# Fitting a helical minibinder to a YjbQ family protein

How do you cover a surface that is partly greasy and partly polar? Our site, on a bacterial YjbQ family protein, mixes exposed hydrophobic side chains with charged groups and loops whose backbone offers hydrogen bonds. A binder has to displace water from the first while finding partners for the rest.

Here is the target: MLKRIPIQTTRREEARDITDEVQGAVAESGTREGFVIIYIPHDAAAVSIHRALGEANAPKLDQILDAVNPDRETPEYTKAAFVAPTEVGVVEHGRMVLGDDQRVYFYEFDGPQERAVYVYVGT

And here is the starting design, 69 residues forming two helices: DEEEEFRKALREFLEEEKEDRKTNFKKIEKVFEKAEKNGDDKELLEIIAEIRERMAKRYKKLVKYVFGN

Here is the predicted structure of the unmutated complex.
């Protein structure tokens, strides 16, 4: 099953927790045991699985890339490439398996845009 | 010098990843459609596995420049 999740971003750069949307797509599939593929079909957007972002001092990607890569012809594409276009997970009991504090994050680097997140569930 | 070599390695890493994403965009839409329409996801799994393998190889190469001297 493939679901294309629409996301309207509202800032040039943002991180959005899309865990509930992904789990909803997995539940909709009716798949109990299998796999899920999350794919971002956009040059300036990306996906990552990591700890929930709160008040935490999350790493500042801009500062890291600026410090080690002075070439900024297309910084939005560079940031998206550094993060990733895809994540893969295991489906058990009709849900994507995540660690206790892991969330699925969508990253925008050239917003505001209408974006799509592809969620494929298979067996 | 080491700093220049690291910056060059990082630039190569990022350029290869950007090009890889462009190449995959053209193929992957059709492959997702095939998996959705027919339930035949073998090609989708192969492409996703290839993307992840190339990323892992590129990250290993970058790590080598950080530690390898």
């Amino acid at each position: 099953m493939l679901k294309r999740i629409p996301i309207q971003t509202t800032r040039r750069e943002e991180a959005r927790d899309i865990t509930d949307e992904v789990q909803g797509a997995v539940a909709e599939s009716g798949t109990r045991e299998g796999f899920v593929i999350i794919y971002i079909p956009h040059d300036a957007a990306a996906v990552s699985i990591h700890r929930a972002l709160g008040e935490a001092n999350a790493p500042k990607l801009d500062q890291i890339l600026d410090a080690v890569n002075p070439d900024r012809e297309t910084p939005e594409y560079t940031k998206a490439a550094f993060v990733a276009p895809t994540e893969v997970g295991v489906v058990e009991h009709g849900r994507m398996v995540l660690g206790d504090d892991q969330r699925v994050y969508f990253y925008e680097f050239d917003g505001p845009q209408e974006r799509a997140v592809y969620v494929y569930v298979g067996t | 010098d080491e700093e220049e070599e690291f910056r060059k390695a990082l630039r190569e890493f990022l350029e290869e990843e950007k090009e890889d994403r462009k190449t995959n965009f053209k193929k992957i839409e059709k492959v997702f459609e095939k998996a959705e329409k027919n339930g035949d996801d073998k090609e989708l799994l192969e492409i996703i596995a290839e993307i992840r393998e190339r990323m892992a190889k590129r990250y290993k190469k970058l790590v080598k420049y950080v530690f390898g001297n």

Every structure and every effect on binding that follows is computed, not measured. Each candidate is compared with the working design, the best so far. Residue labels refer to the target unless marked as the binder's.

## K to R at position 22, E to R at position 36

In the first helix, binder K22 grazes D43, while binder E36 rests on L2 and forms a salt bridge with R4. Computed binding goes down, and we keep the starting design. No reliable pose emerges, but placing an arginine beside R4 may turn attraction into repulsion.

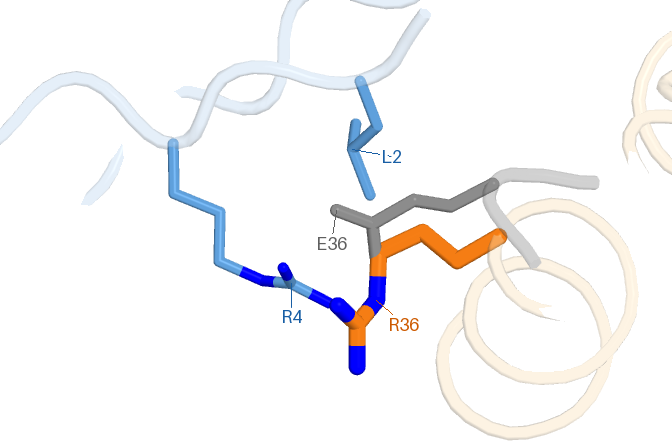
E to R at position 36 near L2 and R4, overlaid on the earlier pose, with the old side chain gray, the new orange and target residues blue. In every panel, a dashed line is a polar contact in that particular model; a bond that most other predictions lack is treated as absent in the text.

## R to H at position 21, I to K at position 51

Binder R21 hydrogen-bonds to the backbone of H42, A45 and A80. Binder I51, in the second helix, brushes Y39, P85 and T86. The calculation disfavors this pair, and its placement is uncertain. Histidine probably cannot span arginine's partners, and lysine may bring charge into a largely nonpolar spot.

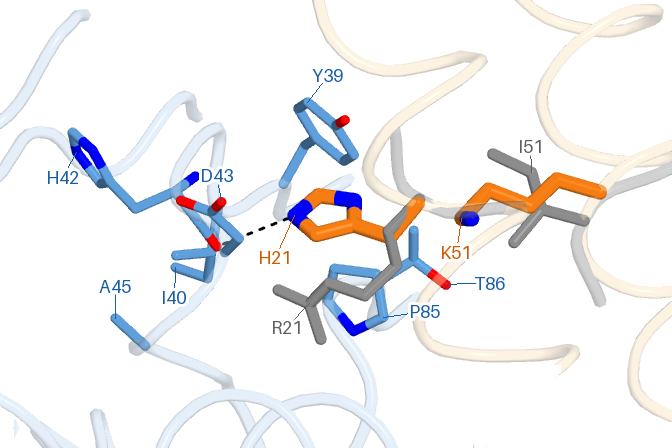
R to H at position 21 and I to K at position 51, near Y39, H42, A45 and P85.

## E to I at position 29, M to W at position 55

Binder E29 pairs with R4 and hydrogen-bonds to Y118; binder M55 lies against A84 and P85. Predicted affinity rises, so both mutations are carried forward. The isoleucine packs against P41 and Y118, and the tryptophan hydrogen-bonds to the backbone of A81. Either could outweigh the lost salt bridge.

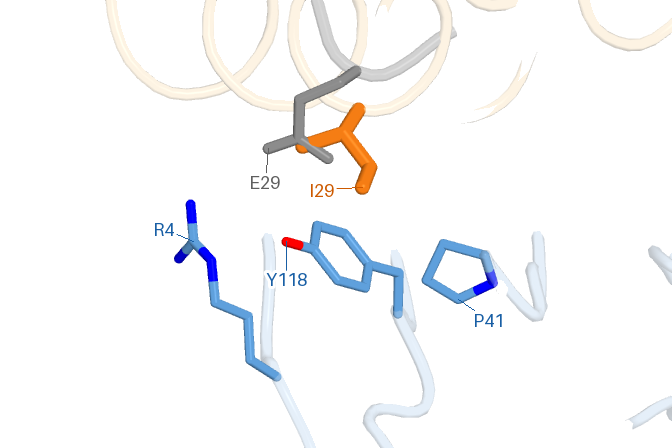
E to I at position 29, with R4, P41 and Y118.

## F to Y at position 32, I to A at position 48

Binder F32 sits among L2, I37, Y39, Y118 and Y120 on the target's strands, and binder I48 covers I37. Computed binding drops sharply. With no dependable pose, we can only suspect an awkwardly buried hydroxyl, a cavity left by alanine, or both.

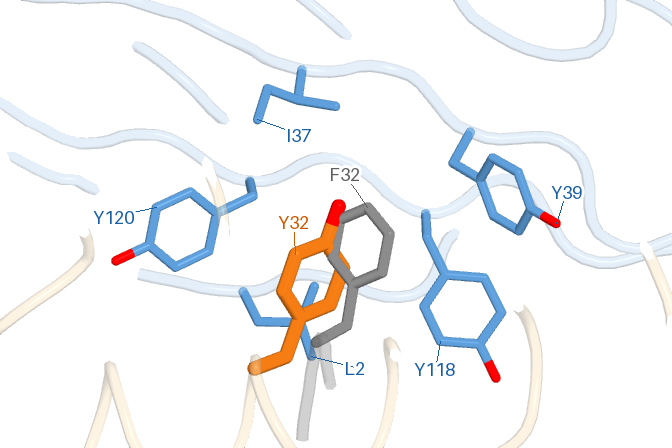
F to Y at position 32, among L2, I37, Y39, Y118 and Y120.

## R to Q at position 21, F to N at position 32

This candidate replaces the arginine that now bonds to the backbone of A45, A80 and V83, along with that same phenylalanine. It comes out far behind in the prediction, without a trustworthy pose. Glutamine likely cannot reproduce the hydrogen-bond network, and asparagine seems ill suited to a hydrophobic patch.

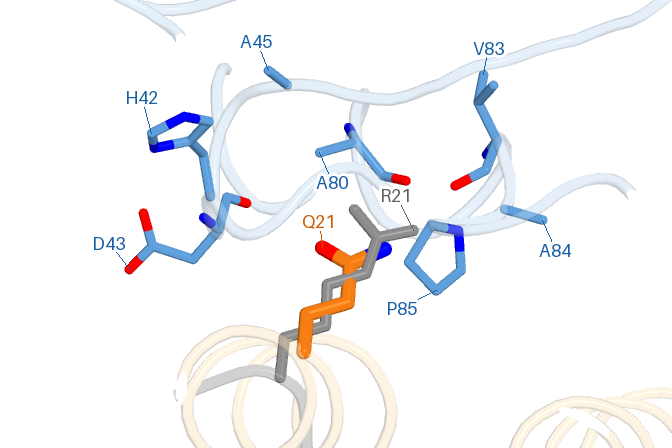
R to Q at position 21, overlaid on the earlier pose near A45, A80 and V83.

## E to V at position 17, E to Y at position 33

Binder E17 leans on A81, and binder E33 forms a salt bridge with R4. Predicted affinity hardly moves, so the working design stands. Valine still touches A81, and tyrosine meets L2 and Y118. The added packing may simply offset the lost bridges from binder positions 33 and 36 to R4.

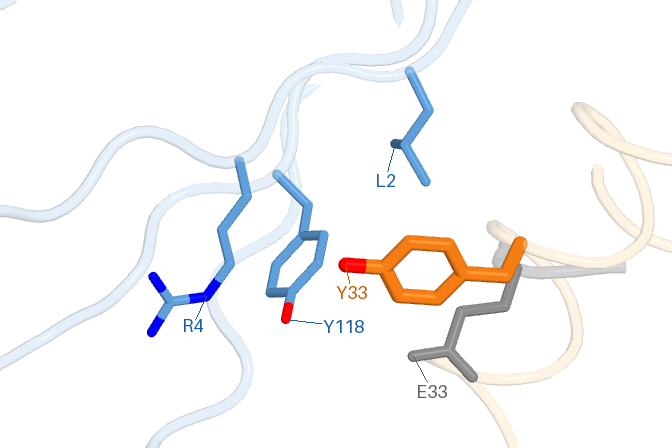
E to Y at position 33, with L2, R4 and Y118.

## F to W at position 6, A to T at position 35

Binder F6 only skims V68, while binder A35 sits against Y120. These mutations are expected to hurt. The pose is unresolved; one guess is that branched threonine crowds Y120 or weakens the helix.

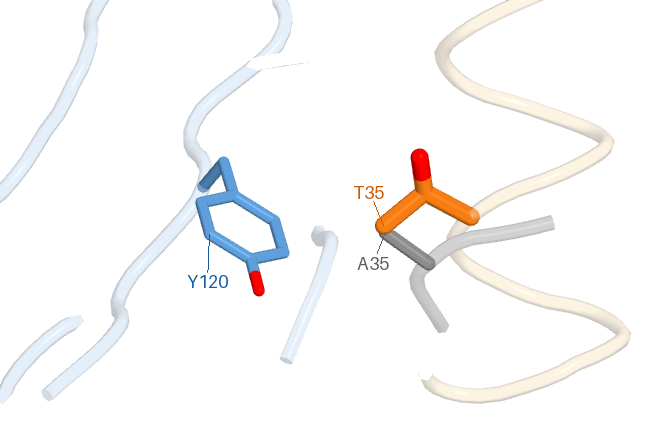
A to T at position 35, beside Y120.

## F to A at position 25, D to N at position 41

Binder F25 contacts P41, and binder D41, in the second helix, hydrogen-bonds to Y120. The calculation favors this candidate, which becomes the working design. Alanine still reaches P41, suggesting that the ring is unnecessary. Asparagine keeps the hydrogen bond and adds contact with F35, while the remaining salt bridges to R4 disappear.

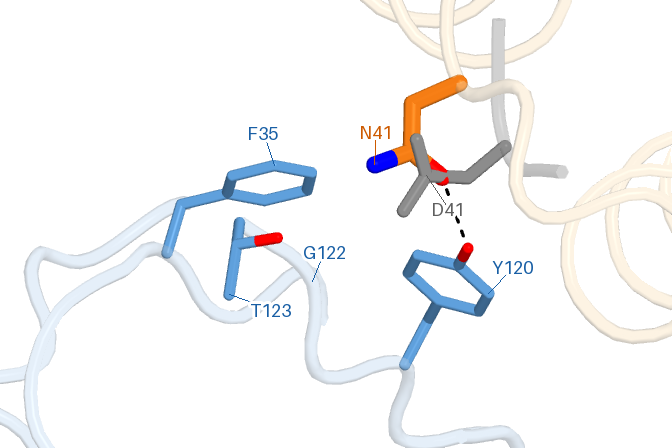
D to N at position 41, with F35, Y120, G122 and T123.

## L to K at position 14, K to R at position 18

Binder L14 and K18 rest on T78 and Y77, respectively, in a target helix. Computed binding goes up, and we keep both mutations. The new lysine pairs with D71, hydrogen-bonds to T74 and lies along Y77 and T78. The arginine pairs with D43 and hydrogen-bonds to Y77. Both plausibly suit these acidic surroundings.

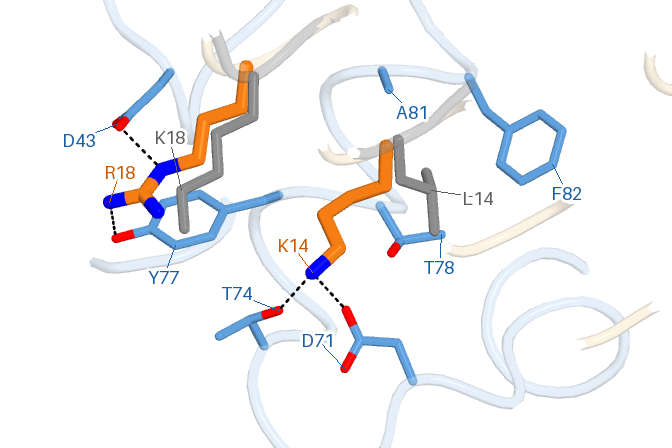
L to K at position 14 and K to R at position 18, near D43, D71, T74, Y77 and T78.

## L to I at position 10, R to Y at position 52

Binder L10 touches P70, T78 and F82. Binder R52 contacts V88 and hydrogen-bonds to both the backbone and side chain of T86. Predicted affinity falls steeply. Isoleucine loses T78, and tyrosine packs against T86 and V88 without those hydrogen bonds. Either loss could be responsible.

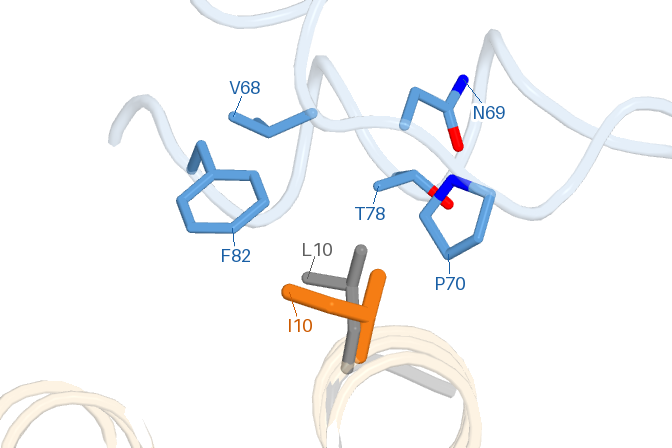
L to I at position 10, near P70, T78 and F82.

## F to M at position 32, I to L at position 51

Binder F32 currently covers L2, I37, Y39 and Y120, while binder I51 just brushes P85 and T86. This pair comes out ahead in the prediction and is adopted. Methionine touches only L2 and Y39, but leucine settles onto P85, and binder R21 regains its bond to the H42 backbone. Flexible, nonpolar side chains may let the helices seat better.

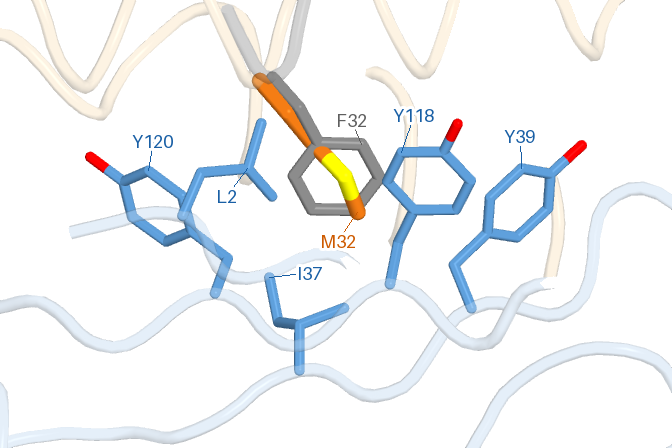
F to M at position 32, among L2, I37, Y39, Y118 and Y120.

## E to L at position 2, R to K at position 11

Neither binder residue holds a persistent contact with the target here. Computed binding is essentially unchanged, and we pass over the pair. The replacements make no lasting contact either, which presumably explains the indifference.

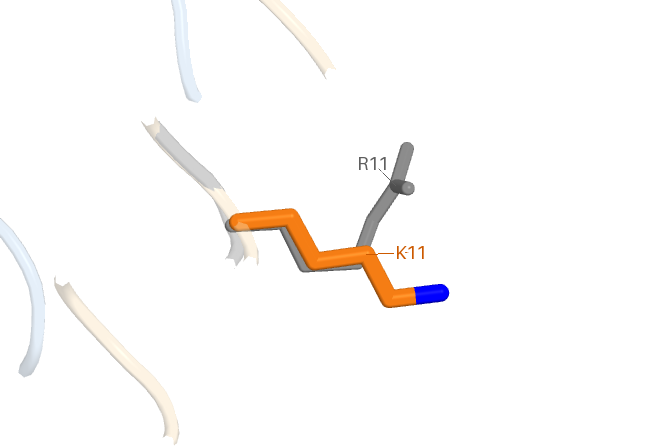
R to K at position 11, with no target residue close enough to draw.

## F to L at position 13, R to E at position 18, R to S at position 21

Binder F13 covers A81 and F82, binder R18 grips D43 and Y77, and binder R21 bonds to the backbone of H42, A45 and A80. The calculation strongly disfavors the trio. Leucine loses contact, glutamate merely grazes Y77, and serine hardly reaches D43. Losing both arginine networks, while putting negative charge near D43, is the likely cost.

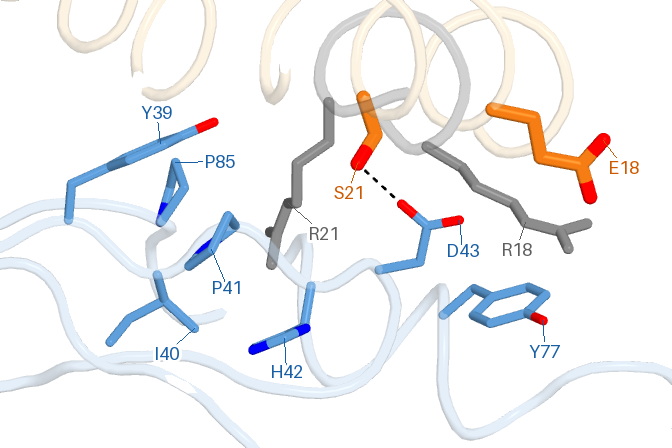
R to S at position 21 and R to E at position 18, near H42, D43, Y77 and P85.

## F to V at position 13, K to V at position 14, E to Q at position 36

Binder F13 again starts on A81 and F82. Binder K14 engages D71, T74, Y77 and T78, and binder E36 touches M1 and bonds to the L2 backbone. Together the mutations are expected to help, and all enter the working design.

Valine 13 of the binder leaves the interface, its neighbor keeps only Y77 and T78, and glutamine preserves glutamate's contacts. Elsewhere, binder M32 gains Y118 and binder L51 gains Y39. The contacts offer no clear explanation, but the D71 salt bridge appears dispensable.

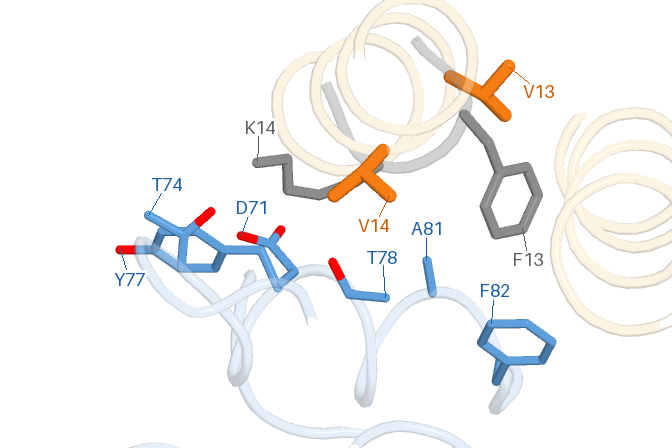
K to V at position 14 and F to V at position 13, near D71, Y77, T78, A81 and F82.

## V to I at position 14, A to M at position 25, L to F at position 44

Binder V14 rests on Y77 and T78, binder A25 on P41, and binder L44 on I37 and Y120. Predicted affinity falls. The larger side chains find only the same partners, and binder Q36 loses its bond to the L2 backbone. Extra bulk may be nudging the binder out of place.

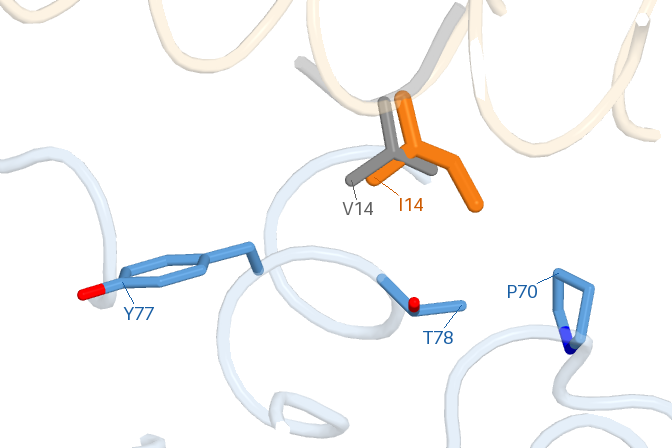
V to I at position 14, with P70, Y77 and T78.

## F to Y at position 6, N to D at position 41

Binder F6 has no stable partner, while binder N41 contacts F35 and hydrogen-bonds to Y120. The prediction is about level, so neither mutation is kept. Tyrosine stays unengaged, and aspartate matches asparagine's contacts. This hints that the earlier gain involving position 41 owed more to alanine at position 25.

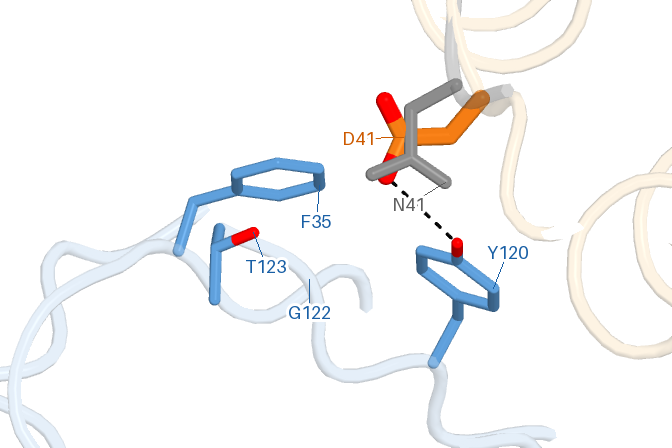
N to D at position 41, with F35, Y120, G122 and T123.

## N to S at position 24, A to P at position 25

Binder N24 lightly touches Y39, and binder A25 meets P41. The calculation shows no real preference, and the working design stays. Serine remains marginal; proline adds Y39, but binder I29 loses P41. A compact residue seems tolerated here, even one that usually strains helices.

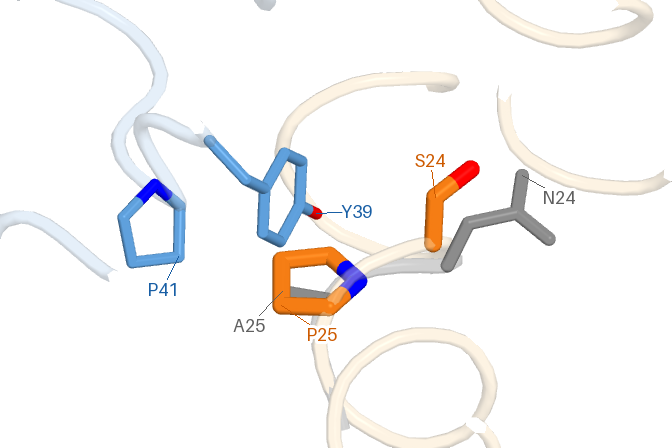
A to P at position 25 and N to S at position 24, beside Y39 and P41.

## E to R at position 33, L to K at position 45

Binder E33 scarcely reaches L2, and binder L45 lies on F35. Computed binding holds steady, and we move on without them. Arginine only skims L2 and Y118. Lysine still covers F35, probably using its hydrocarbon stem while its charge stays in water.

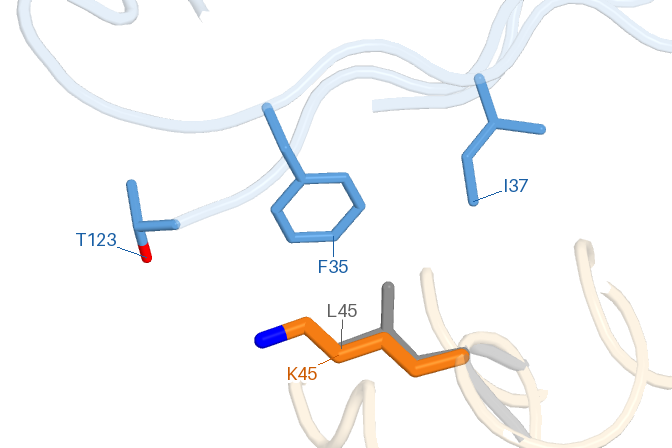
L to K at position 45, with F35, I37 and T123.

## F to L at position 6, N to H at position 41, W to H at position 55

Binder F6 is unengaged, binder N41 hydrogen-bonds to Y120, and binder W55 bonds to the backbone of A81 and V83. Predicted affinity stays about the same, leaving the working design in place. Leucine finds no partner, and histidine at position 41 trades the hydrogen bond for contact with T123. Histidine at position 55 keeps both backbone bonds, suggesting that a ring NH matters more than size.

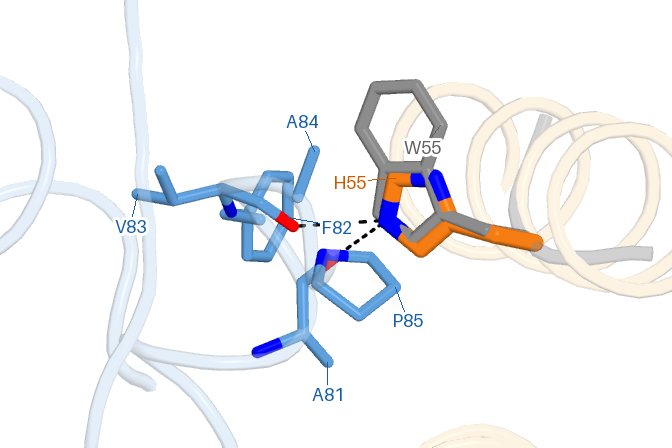
W to H at position 55, with A81, F82, V83, A84 and P85.

## What this target wants

The best design is the one that adds valines at positions 13 and 14 and glutamine at position 36. Its computed binding is far better than that of the start, with a confidently modelled interface.

Its sequence is: DEEEEFRKALREVVEEEREDRKTNAKKIIKVMEKAQKNGDNKELLEIIAELRERWAKRYKKLVKYVFGN

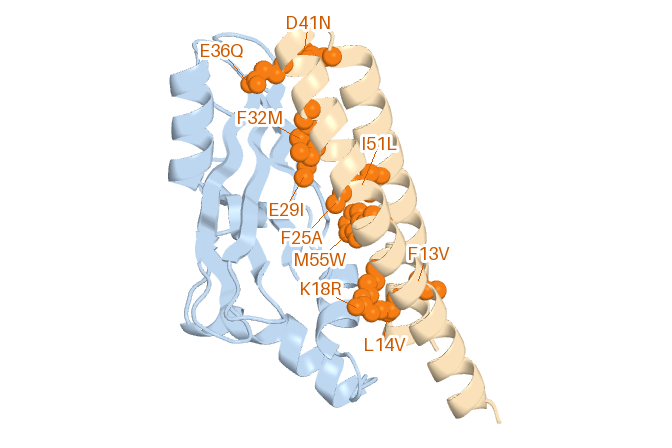
The final complex, with the target pale blue, the binder pale orange and side chains that differ from the start as orange spheres.

Since mutations always arrive in groups, individual roles remain inferences. At the polar center, the predictions favor arginine at binder position 21 for the loop and helix backbone, at 18 for D43 and Y77, and at 52 for T86 and E87. Position 55 suits a ring that can donate a hydrogen bond, either tryptophan or histidine.

Across the strands and nearby loops, they favor nonpolar side chains of moderate size: isoleucine at 29 and 48, methionine at 32, and leucine at 44 and 51. Compact residues fit at 14, 25 and 35, while positions 6, 33, 41 and 45 tolerate some variety.

The calculations argue against shortening the central arginines, putting negative charge near D43 or positive charge at position 36, introducing polar groups at 32 or 51, and adding bulk where a smaller side chain already reaches its partner.